# Design review: a nanobody against a DUF1877 protein

The target is a DUF1877 domain-containing protein from Eubacteriales.

Target sequence: MNTENIAHYFYGSAPAEDELMNAVFSGENTVDALKTAANQHEFLYTEKIRLWNELHMALVGCPGTEPISHEPLSQAIVGVDFVDDGQVAYTLLEDLDDIVSALNEVDEDAFLDKYLQQNGVENRDAALAEFRTLRDFYNKCQDFHGDDDYILVVGIYRD

Starting nanobody (VHH), numbered sequentially along the chain: EVQLVESGGGLVQPGGSLTLSCAASGFTVSKARMAWYRQAPGKKRELVAGIISESYKYYMDSVKGRFTISRDNAKNSVYLQMNSLRAEDTAVYYCAAYNSYLNDTPYWGQGTLVTVSS

Computed backbone of the complex, before any changes:
């Protein structure tokens, strides 16, 4: 993972999963497959986080390049199961309730205190806004979550 | 040298079962994206099942609930358990491996024929 990259979050339909999995197993570029699916509006919800590494440091206590298995906040930021050299990961739908619960339990003032201690004041408002964006994204996915084959994907790549 | 050797194909009645095996050499299966593809006469090769991690396995819709992919890292092998076989499952089945460190495109085995006679 490159910390200069942007974290992209996608929630959407089974056709997007099939396209992504065909790329994964055929050795095609999985980031290009994600970009193509996104450009064709195959995802229901999408978001971007620029400060994903700083959020991971503040919320989890280690860099986002060193994710912690079975840690809901780490899973929320960088995904669960990597399918491409740390750039593309699934987040399992079975973990969604734990992720949403963990994000909703974050004390924003405690998060900001830790963020400011680590990074200073320059991006304080952006960091809070991006945390709220991430939390709102996962809450929308949980509210929508139906019986159908939907996927939740994190792609960490440059725009 | 990378090799993938499939075995376990054959003739089977509808509703029957087969286990396909893929023995790998020249790389470690746990460090590769392992998949089973199939190709029926006159049709495109299609992805049937793949294993990404122990917690995520992909299946095409028509085989979900009937086929199971697994791997045995000690034997450096991948398996496809095929249950409730149907005539449309008749195809040559190929084991495939991709590892971005080793190759730009998948390695393929020679294939094993599965015939489901009706």
């Amino acid at each position: 993972m490159n910390t200069e990259n942007i974290a992209h979050y996608f929630y959407g339909s089974a056709p997007a999963e099939d396209e992504l999995m065909n790329a994964v197993f055929s050795g095609e570029n999985t980031v290009d497959a994600l970009k193509t699916a996104a450009n064709q509006h195959e995802f229901l919800y999408t978001e971007k986080i620029r400060l994903w590494n700083e959020l991971h440091m503040a919320l989890v206590g280690c860099p986002g390049t060193e994710p912690i298995s079975h840690e809901p906040l780490s899973q929320a930021i960088v995904g669960v199961d990597f399918v491409d050299d740390g750039q593309v990961a699934y987040t399992l739908l079975e973990d969604l309730d734990d992720i949403v619960s963990a994000l909703n339990e974050v004390d924003e003032d405690a998060f900001l205190d830790k963020y400011l201690q680590q990074n200073g004041v320059e991006n304080r408002d952006a960091a809070l806004a991006e945390f709220r964006t991430l939390r709102d994204f996962y809450n929308k996915c949980q509210d929508f979550h139906g019986d159908d084959d939907y996927i939740l994907v994190v792609g960490i790549y440059r725009d | 040298e990378v090799q993938l050797v499939e075995s376990g194909g054959g003739l089977v009645q509808p509703g029957g079962s087969l286990t396909l095996s893929c023995a790998a050499s020249g790389f470690t299966v746990s460090k590769a994206r392992m998949a089973w593809y199939r190709q029926a006469p006159g049709k495109k090769r299609e992805l049937v099942a793949g294993i990404i991690s122990e917690s995520y396995k992909y299946y095409m819709d028509s085989v979900k609930g009937r086929f199971t992919i697994s791997r045995d890292n000690a034997k450096n092998s991948v398996y496809l358990q095929m249950n409730s076989l149907r005539a449309e499952d008749t195809a040559v089945y190929y084991c495939a491996a991709y590892n971005s460190y080793l190759n730009d495109t998948p390695y393929w085995g020679q294939g094993t024929l599965v015939t489901v006679s009706s």

All structures and binding outcomes here are computational predictions, and none has been measured.

## The binder surface around target E17 and F25

The first variant carries the replacement Y56K in the binder's CDR2 and is predicted to weaken binding. In the starting design, Y56 hydrogen-bonds to target E17 and rests against target Y90. Lysine could in principle pair with the glutamate, but it lacks the ring, so a complementary charge seems insufficient. The variant has no reliable modelled pose to confirm this.

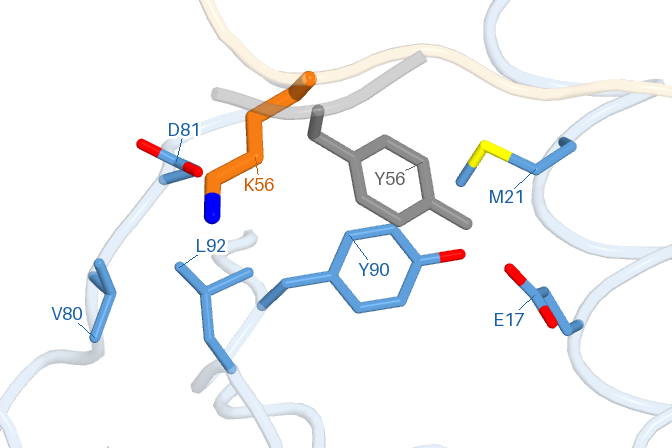
Y56K overlaid on the starting pose near target E17 and Y90, with the old side chain in gray, the new one in orange and target residues in blue. The close-ups each come from a single predicted structure, whose polar contacts are dashed; the text goes by what most predictions agree on, which may be fewer bonds.

With A35W in CDR1, affinity is expected to fall sharply. The small alanine sits against target F25, and the variant cannot be placed with confidence. Tryptophan probably takes up room that the target's ring needs.

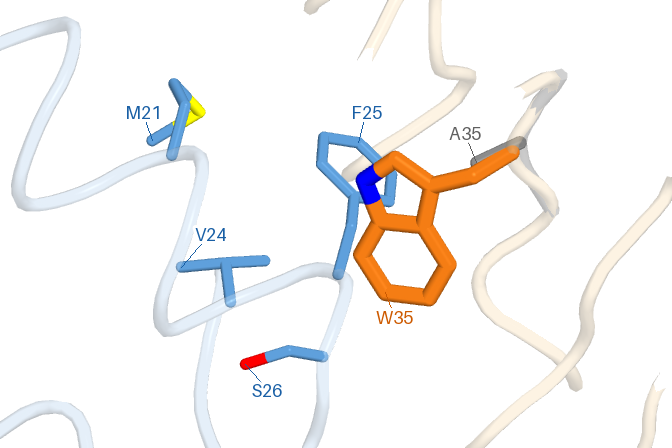
A35W overlaid on the starting pose, beside target M21, V24, F25 and S26.

Combining I51V, I52Y and Y56R in CDR2 is predicted to weaken binding. Binder I51 only grazes target F25, whereas I52 lies against both M21 and F25 of the target. Enlarging that hydrophobic contact could be costly, as could removing Y56, but the replacements come together and yield no dependable pose.

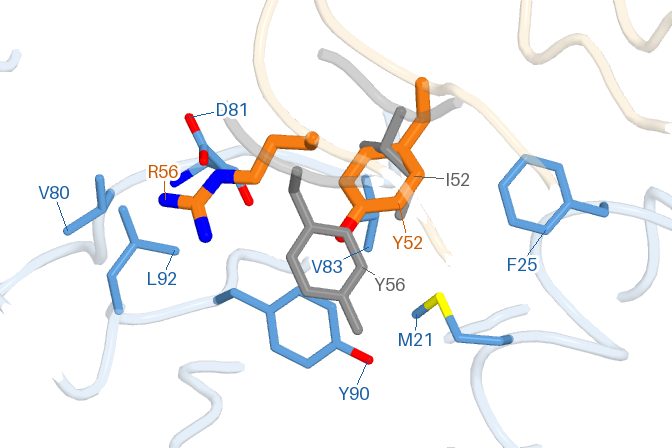
Y56R and I52Y superimposed on the starting pose, with target M21, F25, D81 and Y90.

A variant with S53Y, Y56R and Y98A is expected to reduce affinity. Binder S53 has no consistent partner in the starting design, while Y98 in CDR3 leans on target G27. The new contacts are uncertain. Loss of Y56 is again a possible cause, though it is not isolated here.

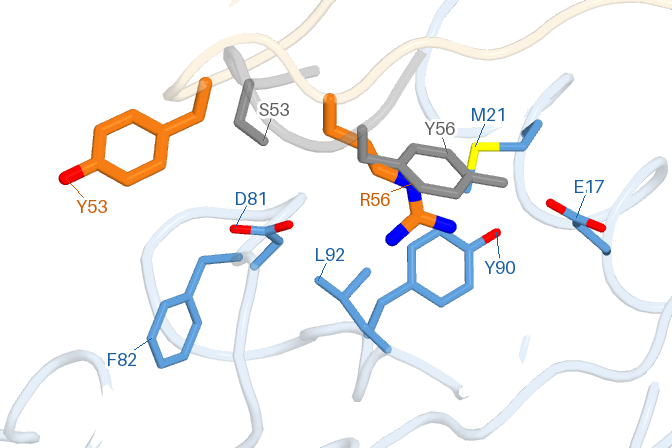
Y56R and S53Y superimposed on the starting pose, near target E17, D81, F82 and Y90.

R33S, Y56F and Y98K together are predicted to weaken binding. They remove the CDR1 arginine that lies against target F25, the hydroxyl that reaches target E17 and the ring over target G27. No trustworthy pose shows which loss matters, and the starting design remains the parent sequence.

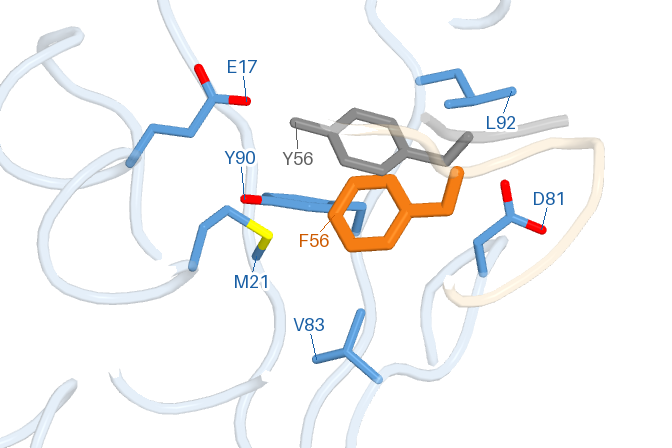
Y56F placed on the starting pose, among target E17, M21, D81 and Y90.

## The CDR loops across the target's helix and loops

The combination of Y56V, Y98V and D104N is expected to enhance affinity greatly. The binder shifts on the target, and V56 meets target D81 where the tyrosine met target E17 and Y90. In CDR3, V98 contacts target S26 as well as G27, while N104 only brushes those two residues. A smaller side chain at 98 may let the loop settle differently, and removing a negative charge at 104 may suit this acidic target, but this variant cannot apportion the credit. All three replacements enter the parent sequence.

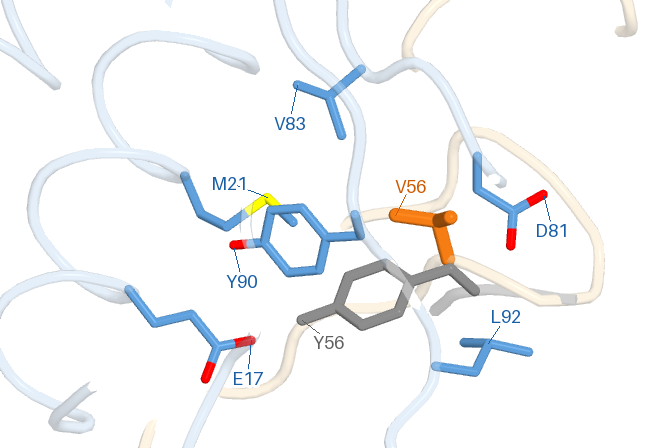
Y56V with target E17, M21, D81 and Y90.

On this background, R33Y is predicted to weaken binding. Binder R33 lies along target V24 and F25 and hydrogen-bonds to the V24 backbone. Tyrosine keeps the packing and reaches target V83, but loses the hydrogen bond. Contacts also appear elsewhere, including binder I52 with target M21, which suggests that extra packing does not make up for arginine's polar interaction or its charge.

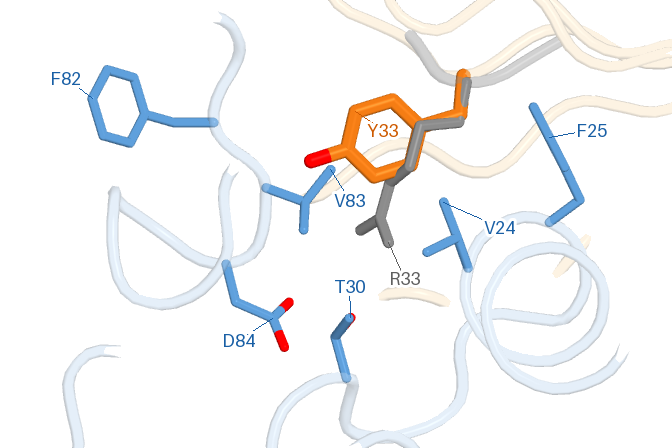
R33Y beside target V24, F25 and V83.

Shortening binder I51 through I51V is expected to reduce affinity. Either side chain makes only marginal contact with target F25, and neighbouring binder I52 gains a contact with target M21. The contacts do not explain this result.

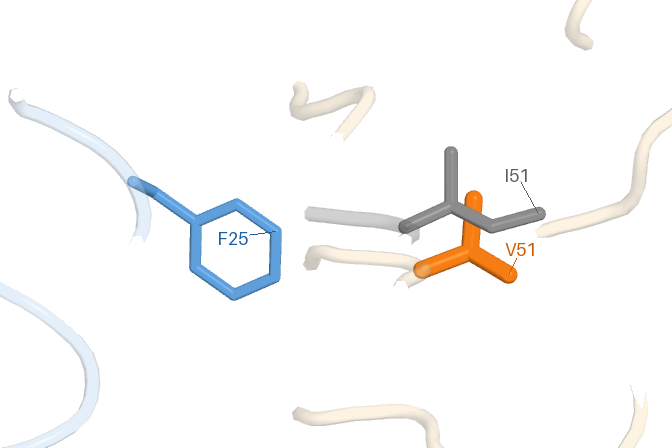
I51V and target F25.

V56Y, which restores the starting residue, is predicted to strengthen binding substantially. Tyrosine gives up valine's contact with target D81, hydrogen-bonds to target E17 and fits against target M21 and Y90. Elsewhere, binder R33 gains a salt bridge to target D85, framework L47 reaches target M21, and binder I52 meets target Y90. The tyrosine appears to help seat the whole surface.

This variant becomes the parent sequence. It differs from the start only by Y98V and D104N, so the earlier gain most likely comes from one or both of those, in spite of Y56V.

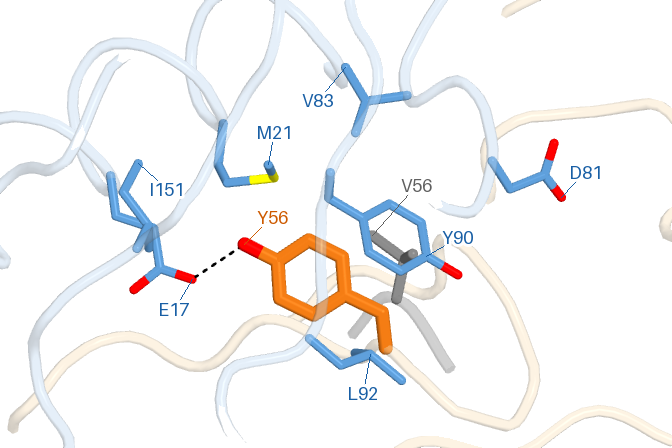
V56Y among target E17, M21, D81 and Y90.

## CDR2 and the target helix from E17 to F25

Introducing Y56F, Y101D and N104G is expected to reduce affinity markedly. F56 still lies against target M21 and Y90 but cannot hydrogen-bond to target E17, and glycine loses the bond that the parent's N104 makes to target D85. The binder's R33 salt bridge also disappears, as do the I52 packing and S53 hydrogen bond with target Y90. Binder position 101 has no stable contact before or after, although added negative charge could be unfavorable near an acidic target.

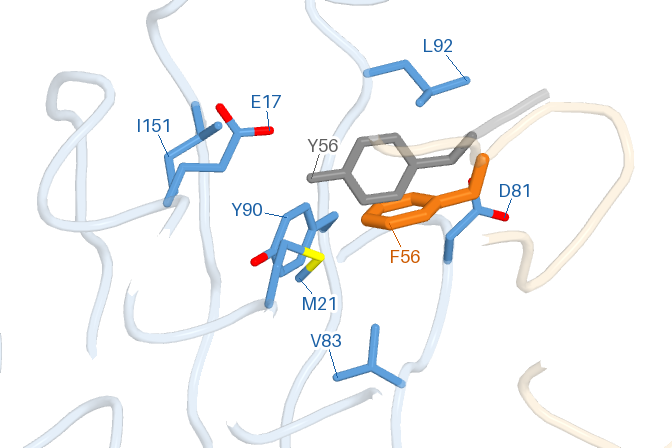
Y56F with target E17, M21, D81 and Y90.

For M34I, S55F and Y58D together, the prediction is much weaker binding. Binder M34 and S55 are peripheral, but Y58 spans target E17, D18 and M21 and hydrogen-bonds to D18. Aspartate removes that ring and would put a negative charge beside two acidic residues. This is a plausible cause, though the variant has no reliable pose and the other replacements may contribute.

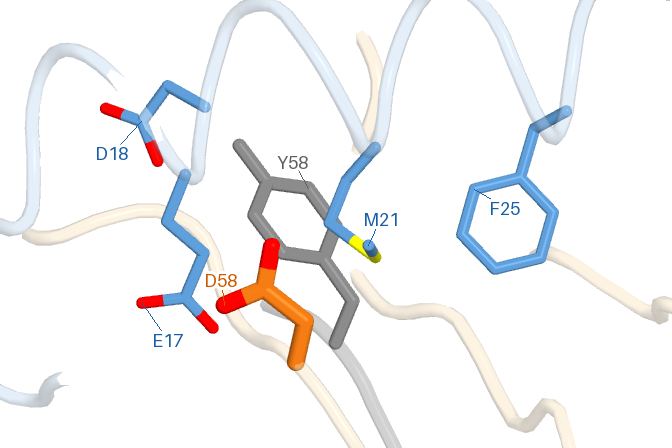
Y58D near target E17, D18, M21 and F25.

The set Y56F, Y58F and N104L is predicted to weaken binding considerably. Both phenylalanines keep contact with target M21, but the three positions lose their hydrogen bonds to target E17, D18 and D85, respectively. Binder I52 also parts from target Y90, and binder P106 from target S26. Hydrophobic side chains apparently cannot stand in for this group of polar contacts.

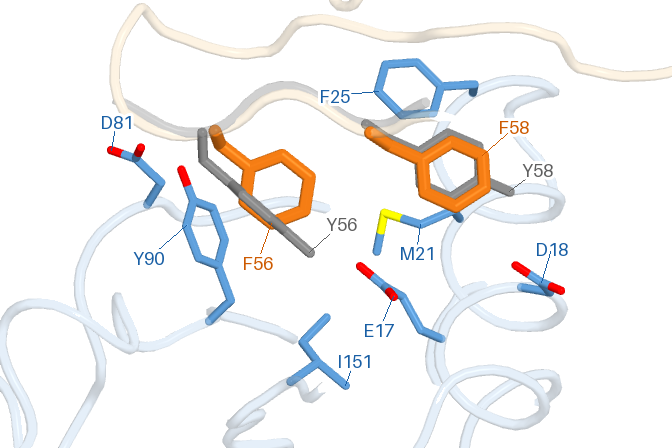
Y56F and Y58F alongside target E17, D18, M21 and Y90.

G50Y in CDR2 is expected to cause a large drop in affinity. The glycine lies just within reach of target F25, and no convincing pose emerges with tyrosine. As at binder position 35, the likely problem is a bulky side chain crowding the target's ring.

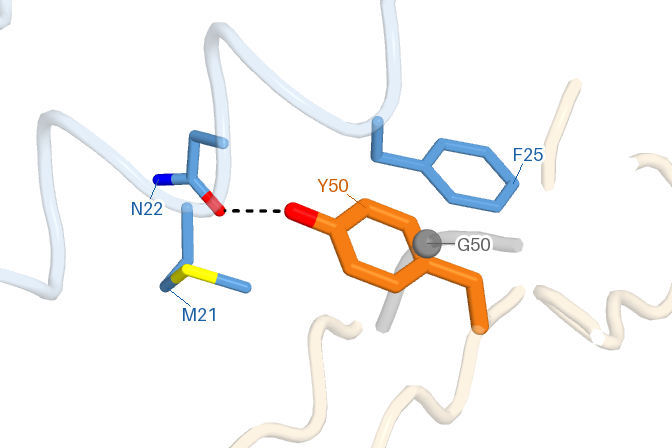
G50Y beside target M21, N22 and F25.

With I51L, Y58L and N104S, binding is predicted to be far weaker. Leucine at 58 cannot hydrogen-bond to target D18, and serine at 104 may be too short to reach target D85. Binder I51 has little direct contact to lose, yet I51V suggests that it too is sensitive. The pose is uncertain, so these explanations remain tentative.

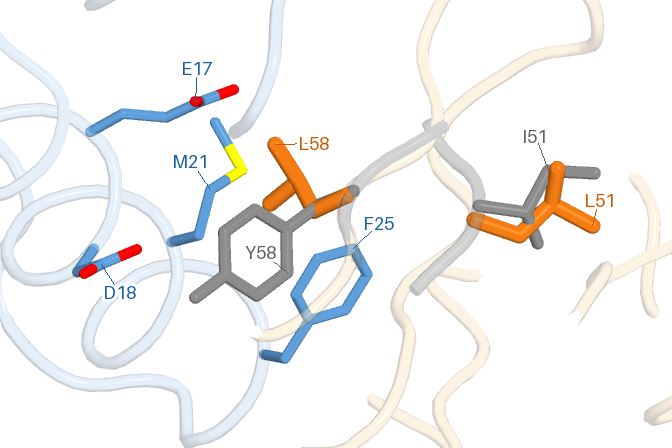
Y58L and I51L overlaid on the parent's pose, with target E17, D18, M21 and F25.

Y56F on its own is expected to reduce affinity sharply. The ring still contacts target M21 and Y90 and adds target D81 and V83, but the hydrogen bond to target E17 is gone. So are the binder's R33 salt bridge to target D85 and the contacts of binder I52 and S53 with target Y90. Because only a hydroxyl is removed, this is the clearest evidence for its importance, and its bond may hold the neighbouring contacts in register. This replacement alone could account for the large predicted losses of the two combinations that add it to the same parent.

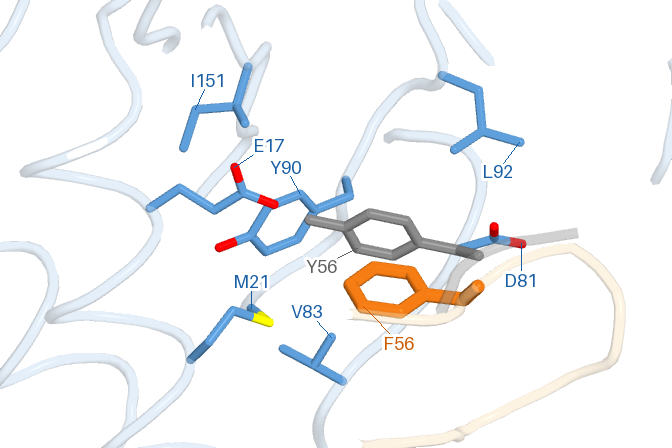
Y56F surrounded by target E17, M21, D81, V83 and Y90.

## CDR3 beside target S26

P106Q is predicted to leave binding essentially unchanged. Glutamine keeps proline's contact with target S26 and adds a hydrogen bond to the backbone of target F25. The cost of ordering a more flexible residue may offset that bond. The parent sequence retains P106.

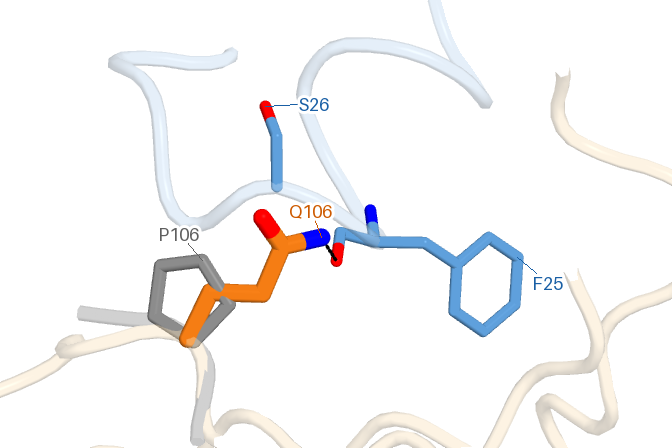
P106Q next to target F25 and S26.

## The interface as a whole

The best design overall is the parent sequence produced by V56Y. It carries Y98V and D104N and is predicted to bind much more strongly than the starting design, with a confidently modelled interface.

Final sequence: EVQLVESGGGLVQPGGSLTLSCAASGFTVSKARMAWYRQAPGKKRELVAGIISESYKYYMDSVKGRFTISRDNAKNSVYLQMNSLRAEDTAVYYCAAVNSYLNNTPYWGQGTLVTVSS

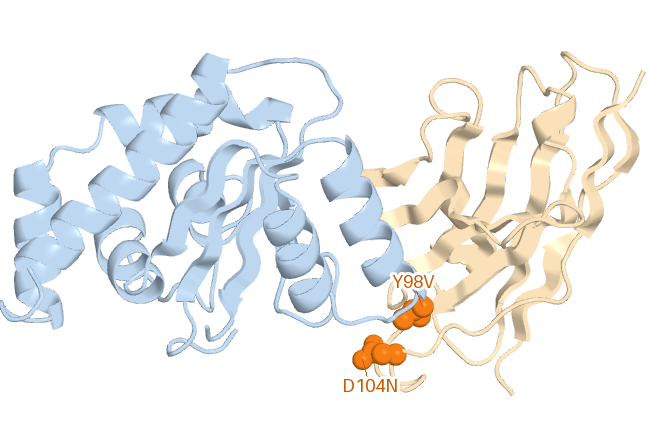
The final complex, with the target in pale blue, the binder in pale orange and the side chains of Y98V and D104N as orange spheres.

The predictions favor a binder that surrounds target M21 and F25 with nonpolar surface and offers hydrogen-bond donors to the nearby acidic residues. Binder A35, L47 and I52 cradle target F25, while framework Y37 bonds to its backbone. Tyrosines at binder positions 56 and 58 do both jobs, covering target M21 and bonding to target E17 and D18. The case for the hydroxyl is direct at 56 and rests on combined replacements at 58.

Around the target's loops, the favored design has arginine at 33 and asparagine at 104, both engaging target D85. A compact valine at 98 joins binder P106 against target S26, although the contributions of V98 and N104 are not separated. Binder S53 bonds to target Y90, and framework K64, which no variant alters, forms a salt bridge with target D149.

The predictions argue against bulky aromatics at binder positions 35 and 50, shortening I51, exchanging R33 for tyrosine and, more tentatively, an acidic residue at 58. Above all, they favor keeping the hydrogen bonds to target E17, D18 and D85 over trading them for more hydrophobic contact.